The target is a predicted 3'-5' exonuclease PolB-like domain-containing protein from Methylobacterium.

Target sequence: MTTVPRQGVLPLGVPPRQLPPVRQARRAPPHAGRTAAPARARPARILCLDIETTPDAELVPQDWPKERFLKPAWHSVSAISFAEARIEAGNDGSEHYVIECCRSGGQPGWSEERLLRGFWEMFSEGDFRLVSWNGRAFDMPVLILRAFLYGIPASAYFLRGDRWAGYTRRYAPEYHSDLAELLSSYGSATRMGLDEMARAMGLPGKGEEHGSMVEALAAAGEIERIRSYCETDVLNTVSLFFRWAHMSGASTAADHDASMASLVDYLTRERDARPHLGSFLDRWAASRRPVPMMLKGAGGRPTRKVDDVRGGGTEEPS

Starting binder sequence: RKESEIEEAREKLEDAIDKGADPKEVLALFLELFAAVAKAYPSFRRRSRRGRSVSERWWNGTRSR

All structures and binding effects described here are predicted by computation rather than measured in the laboratory.

The first variant puts lysine in place of Leu27, glutamate in place of Leu33 and lysine in place of Ser53, which respectively touch target Leu281, Met294 and Glu84. This sequence is predicted to bind more loosely. Lys27 pairs with target Asp282 but lies near Arg271, Glu33 stays against Met294, and Lys53 loses the serine's hydrogen bond. Charges probably suit the leucines' nonpolar surroundings poorly.

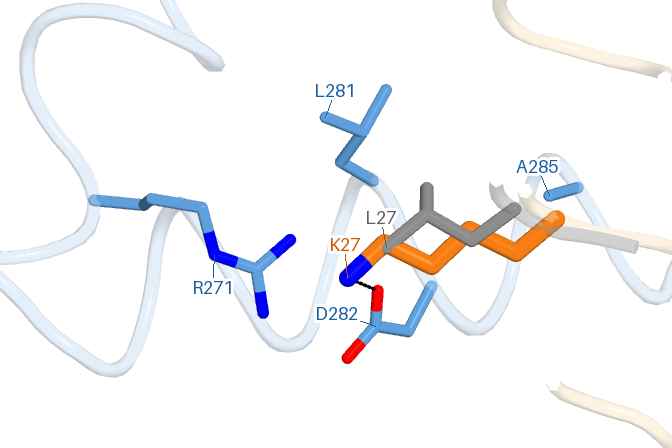
Lysine in place of Leu27 near target Arg271, Leu281 and Asp282, with the old side chain gray, the new orange and target residues blue. The close-ups each come from a single predicted structure, whose polar contacts are dashed; the description keeps to bonds found in a majority of the models.

Next come tyrosine in place of Phe34 and alanine in place of both Phe44 and Val54, residues that rest on target Met260, His96 and Phe128, respectively. Predicted binding is roughly preserved. The binder shifts, Tyr34 keeps most of the phenylalanine's packing, and the alanines make lighter contact, suggesting tolerance at all three positions.

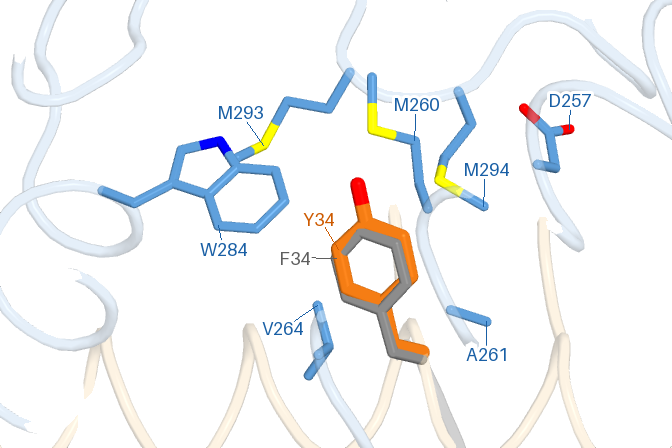
Tyrosine in place of Phe34, beside target Met260, Ala261 and Val264.

Another variant has methionine in place of Tyr41, asparagine in place of Phe44 and tryptophan in place of Ser55. Tyr41 and Ser55 hydrogen-bond to target Asp255 and Glu84, while Phe44 touches His96. The variant shows poorer predicted binding. Those interactions disappear, the binder moves, and its Trp58 loses hydrogen bonds to the target backbone. Trp55, now against target Arg103, may be too large for the serine's niche.

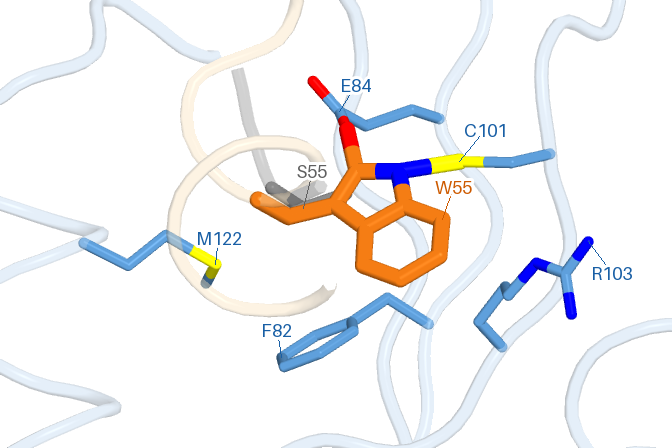
Tryptophan in place of Ser55, with target Phe82, Glu84 and Arg103.

Tyrosine in place of both Phe30 and Val54 is combined with glutamine in place of Arg65. Phe30 nestles among target Val264, Leu281 and Trp284, Val54 touches Met122 and Phe128, and Arg65 grazes Trp110. Judged against the parent sequence, these mutations greatly diminish predicted binding. In a shifted complex, Tyr30 leaves those hydrophobic partners and Tyr54 loses Met122. A hydroxyl may be unwelcome in the cavity around Phe30.

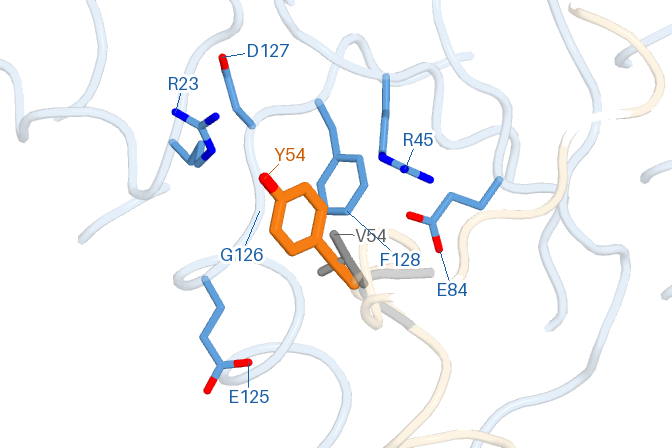
Tyrosine in place of Val54, near target Arg45, Glu125 and Phe128.

Tyrosine in place of Phe30 recurs with arginine in place of Phe34 and glutamate in place of Ser55. Both phenylalanines touch target Val264, and Ser55 bonds to Glu84. For this variant, predicted binding deteriorates sharply. No reliable arrangement emerges, so contacts cannot explain the result, although burying arginine or setting glutamate beside target Glu84 could be costly.

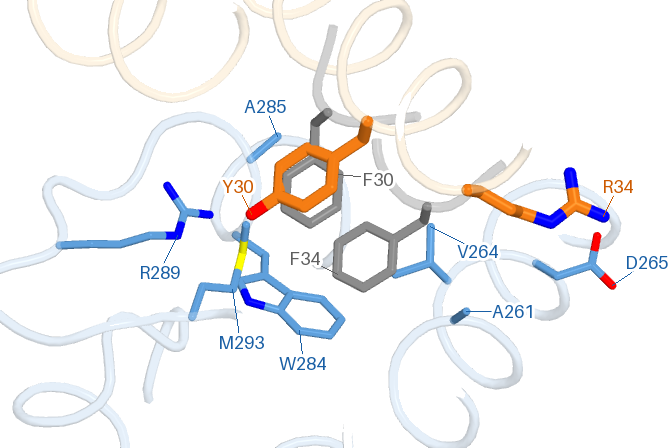
Tyrosine in place of Phe30 and arginine in place of Phe34, overlaid on the earlier complex near target Val264 and Trp284.

The next mutations are aspartate in place of Pro23, leucine in place of Arg45 and aspartate in place of Arg50. None of these binder residues makes lasting contact, though Arg50 lies near the target's own Arg45. The sequence is predicted to bind more tightly and becomes the parent sequence. Asp23 forms a salt bridge with target Arg288, which also engages binder Ala21 and Val26. This anchor and relief of repulsion at position 50 plausibly contribute.

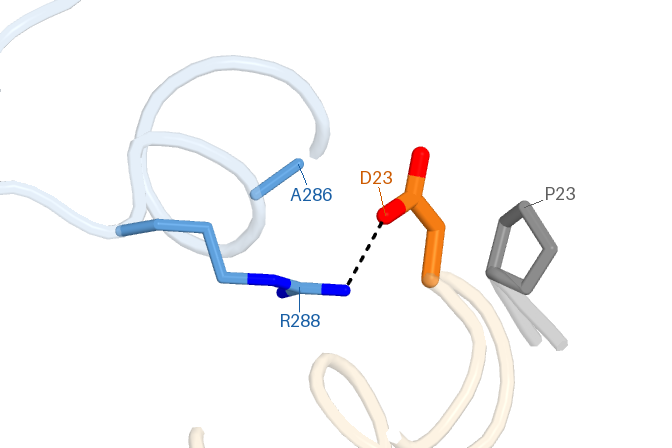
Aspartate in place of Pro23, beside target Ala286 and Arg288.

The following variant carries tryptophan in place of Val26, methionine in place of both Phe34 and Val37, and tyrosine in place of Trp59. The original residues touch target Arg288, Met260, Asp257 and Phe82, respectively. Predicted binding is greatly diminished. Met37 and Tyr59 retain their predecessors' partners, while Met34 covers less surface. Trp26 moves onto target Ala285 as binder Phe30 loses Ala285 and Trp284, suggesting that the bulky ring displaces Phe30.

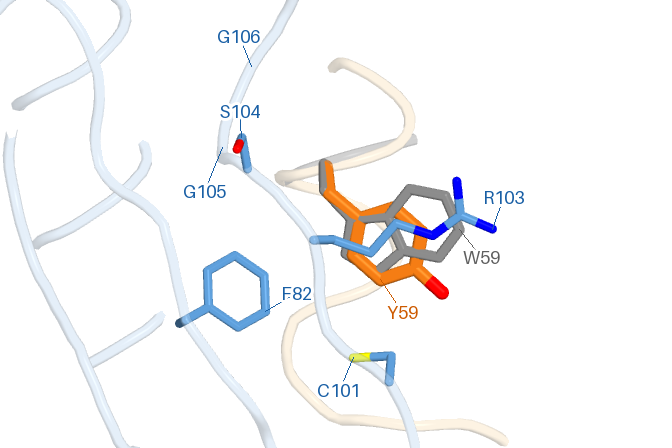
Tyrosine in place of Trp59, near target Phe82, Cys101 and Arg103.

Glutamate in place of Arg10, histidine in place of Tyr41 and alanine in place of Ser55 alter residues that hydrogen-bond to target Lys296, Ala254 and Glu84, respectively. The variant shows poorer predicted binding. Glu10 gains a salt bridge with target Arg301, His41 meets His96, and Ala55 keeps its packing and backbone bond. The original side-chain hydrogen bonds vanish, however, perhaps without adequate compensation.

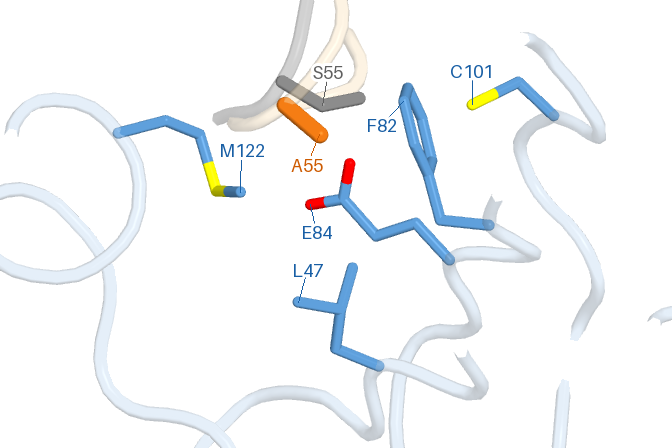
Alanine in place of Ser55, among target Phe82, Glu84 and Met122.

Alanine in place of Ser55 returns with arginine in place of Tyr41, valine in place of Phe44 and isoleucine in place of Val54. Tyr41 and Phe44 touch target Ala258, while Val54 and Ser55 adjoin Glu84. Judged against the parent sequence, the mutations improve predicted binding, and all are carried forward. Arg41 forms a salt bridge with target Asp255 and a hydrogen bond with His96, a plausible source of the gain. Val44 stays on Ala258 and Ile54 on Phe128. Binder Trp58 leaves the target pocket lined by Phe82, Leu115 and Phe119, and Trp59 occupies it.

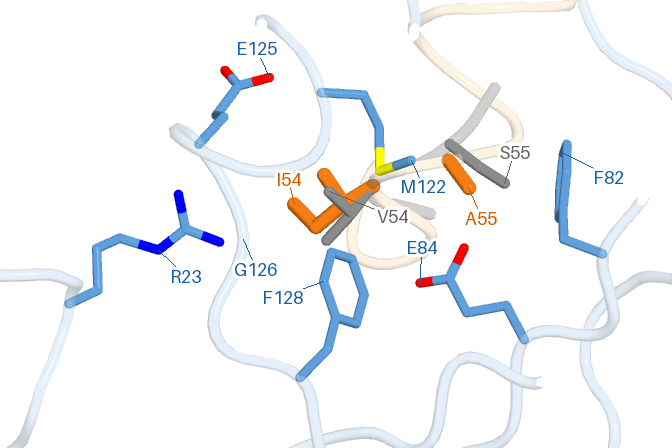
Isoleucine in place of Val54 and alanine in place of Ser55, near target Phe82, Glu84 and Phe128.

Next are glutamate in place of Phe30, tyrosine in place of Phe34 and isoleucine in place of Arg63. The phenylalanines share target Val264, and Arg63 touches Gln107. For this variant, binding is expected to deteriorate severely. Glu30 turns to the backbone of target Met293 and Met294, and the shifted binder releases Arg288. Tyr34 remains well packed and was tolerated earlier, so losing Phe30 is the likelier cause.

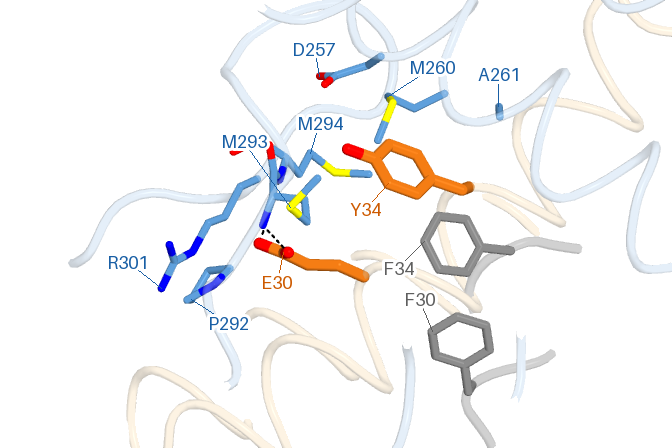
Glutamate in place of Phe30 and tyrosine in place of Phe34, near target Met260, Met293 and Met294.

A further variant has tyrosine in place of Arg10, isoleucine in place of Phe34 and valine in place of Trp58. Arg10 now lacks a steady partner, Phe34 touches target Met260 and Val264, and Trp58 rests on Glu121, Met122 and Glu125. The sequence is predicted to bind about as tightly as the parent sequence. Tyr10 reaches target Val291, possibly offsetting the reduced packing of Ile34. Val58 retains the tryptophan's partners, suggesting that a large ring matters little outside the pocket.

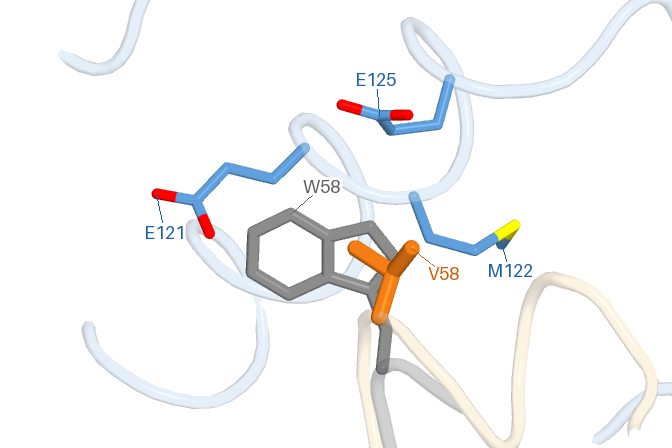
Valine in place of Trp58, with target Glu121, Met122 and Glu125.

Tryptophan in place of Ile17 joins glutamine in place of Ser48 and phenylalanine in place of Trp59. Ile17 touches target Arg288, Ser48 brushes Arg86, and Trp59 fills the Phe82 pocket. Predicted binding is essentially preserved. Trp17 extends to target Pro290, Gln48 remains peripheral, and Phe59 lies outside the pocket on Arg103. The contacts do not clearly explain why this departure is tolerated.

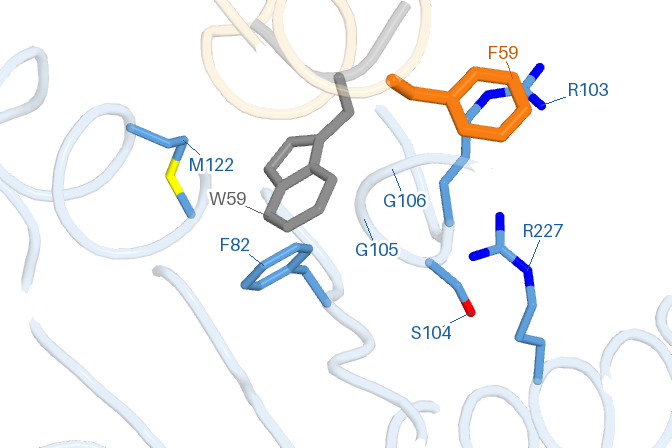
Phenylalanine in place of Trp59, near target Phe82, Arg103 and Gly105.

Another combination is threonine in place of Ile17, glycine in place of Phe30, tyrosine in place of Arg47 and valine in place of Ile54. These positions respectively touch target Arg288, Trp284, Arg269 and Phe128. The variant shows far poorer predicted binding. Tyr47 hydrogen-bonds to Arg269 and Val54 keeps Phe128, but Thr17 hardly reaches Arg288 and Gly30 loses contact. Glycine probably empties the hydrophobic site and may destabilize the binder's helix.

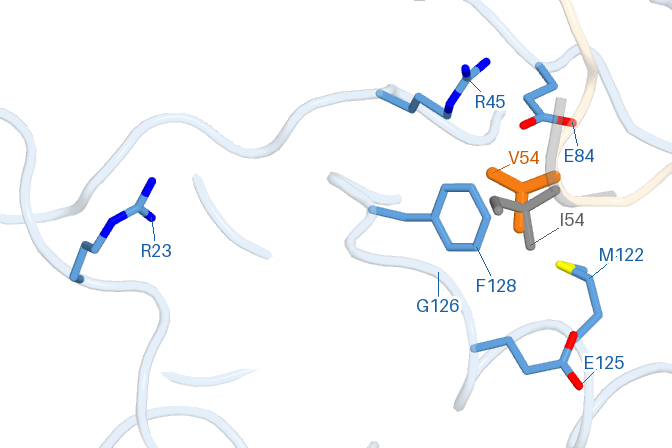
Valine in place of Ile54, near target Arg45, Glu84 and Phe128.

Alanine in place of Asn60, phenylalanine in place of Arg63 and glycine in place of Ser64 change the binder's C-terminal end, where Arg63 touches target Gln107 and the other two lack stable contacts. Judged against the parent sequence, they improve predicted binding and are retained. Phe63 lies along the target helix at Gly118, Glu121, Met122 and Glu125, the Gly64 backbone hydrogen-bonds to Arg114 and Glu121, and Ala60 remains free. Binder Trp58 returns to the pocket. The ring probably covers exposed nonpolar surface, while glycine may let the tail bend toward the helix.

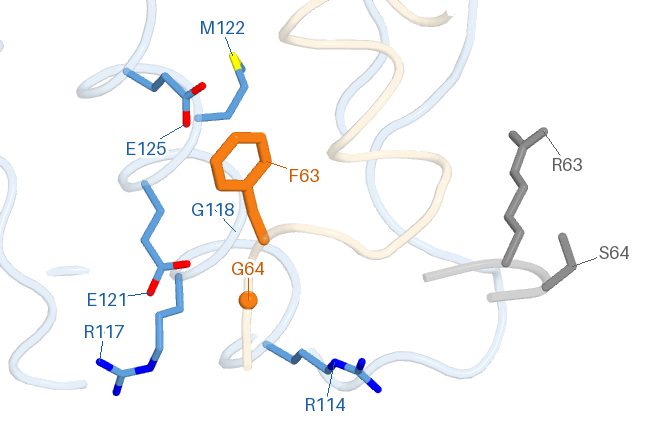
Phenylalanine in place of Arg63 and glycine in place of Ser64, with the old binder overlaid on the new complex near target Arg114, Glu121 and Met122.

This last variant is the best overall, with a confidently modelled interface and much better predicted binding than the starting sequence. It carries Asp23, Arg41, Val44, Leu45, Asp50, Ile54, Ala55, Ala60, Phe63 and Gly64.

Final binder sequence: RKESEIEEAREKLEDAIDKGADDKEVLALFLELFAAVAKARPSVLRRSRDGRSIAERWWAGTFGR

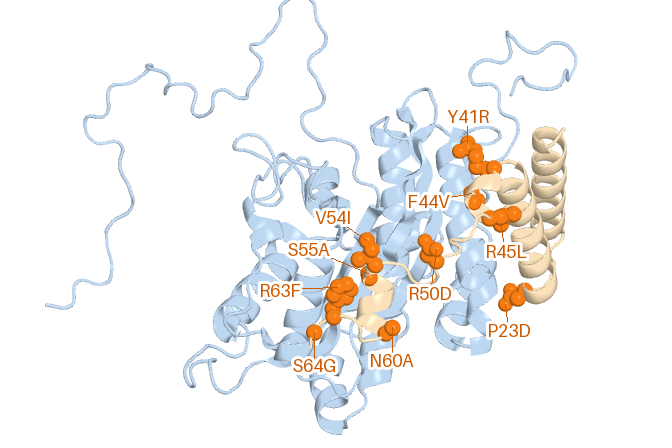
The final complex, with the target pale blue, the binder pale orange and side chains that differ from the start as orange spheres.

Because the mutations come in groups, individual contributions remain inferences. The predictions favor a binder that covers two hydrophobic regions of the target. At the first, around Val264 and Trp284, they favor phenylalanine at binder position 30, since every variant replacing it fares far worse; position 34 also accepts tyrosine or isoleucine. At the second, around Phe82 and Met122, they favor tryptophan in the pocket, normally from position 58, with an aliphatic residue at 54, a small one at 55, and phenylalanine and glycine at 63 and 64.

Around these regions, the predictions favor complementary charges, with binder Asp23 facing target Arg288 and binder Arg41 facing target Asp255. They disfavor charges replacing the binder's leucines at 27 and 33, polar groups or glycine at 30, and bulky rings at 26, 54 or 55.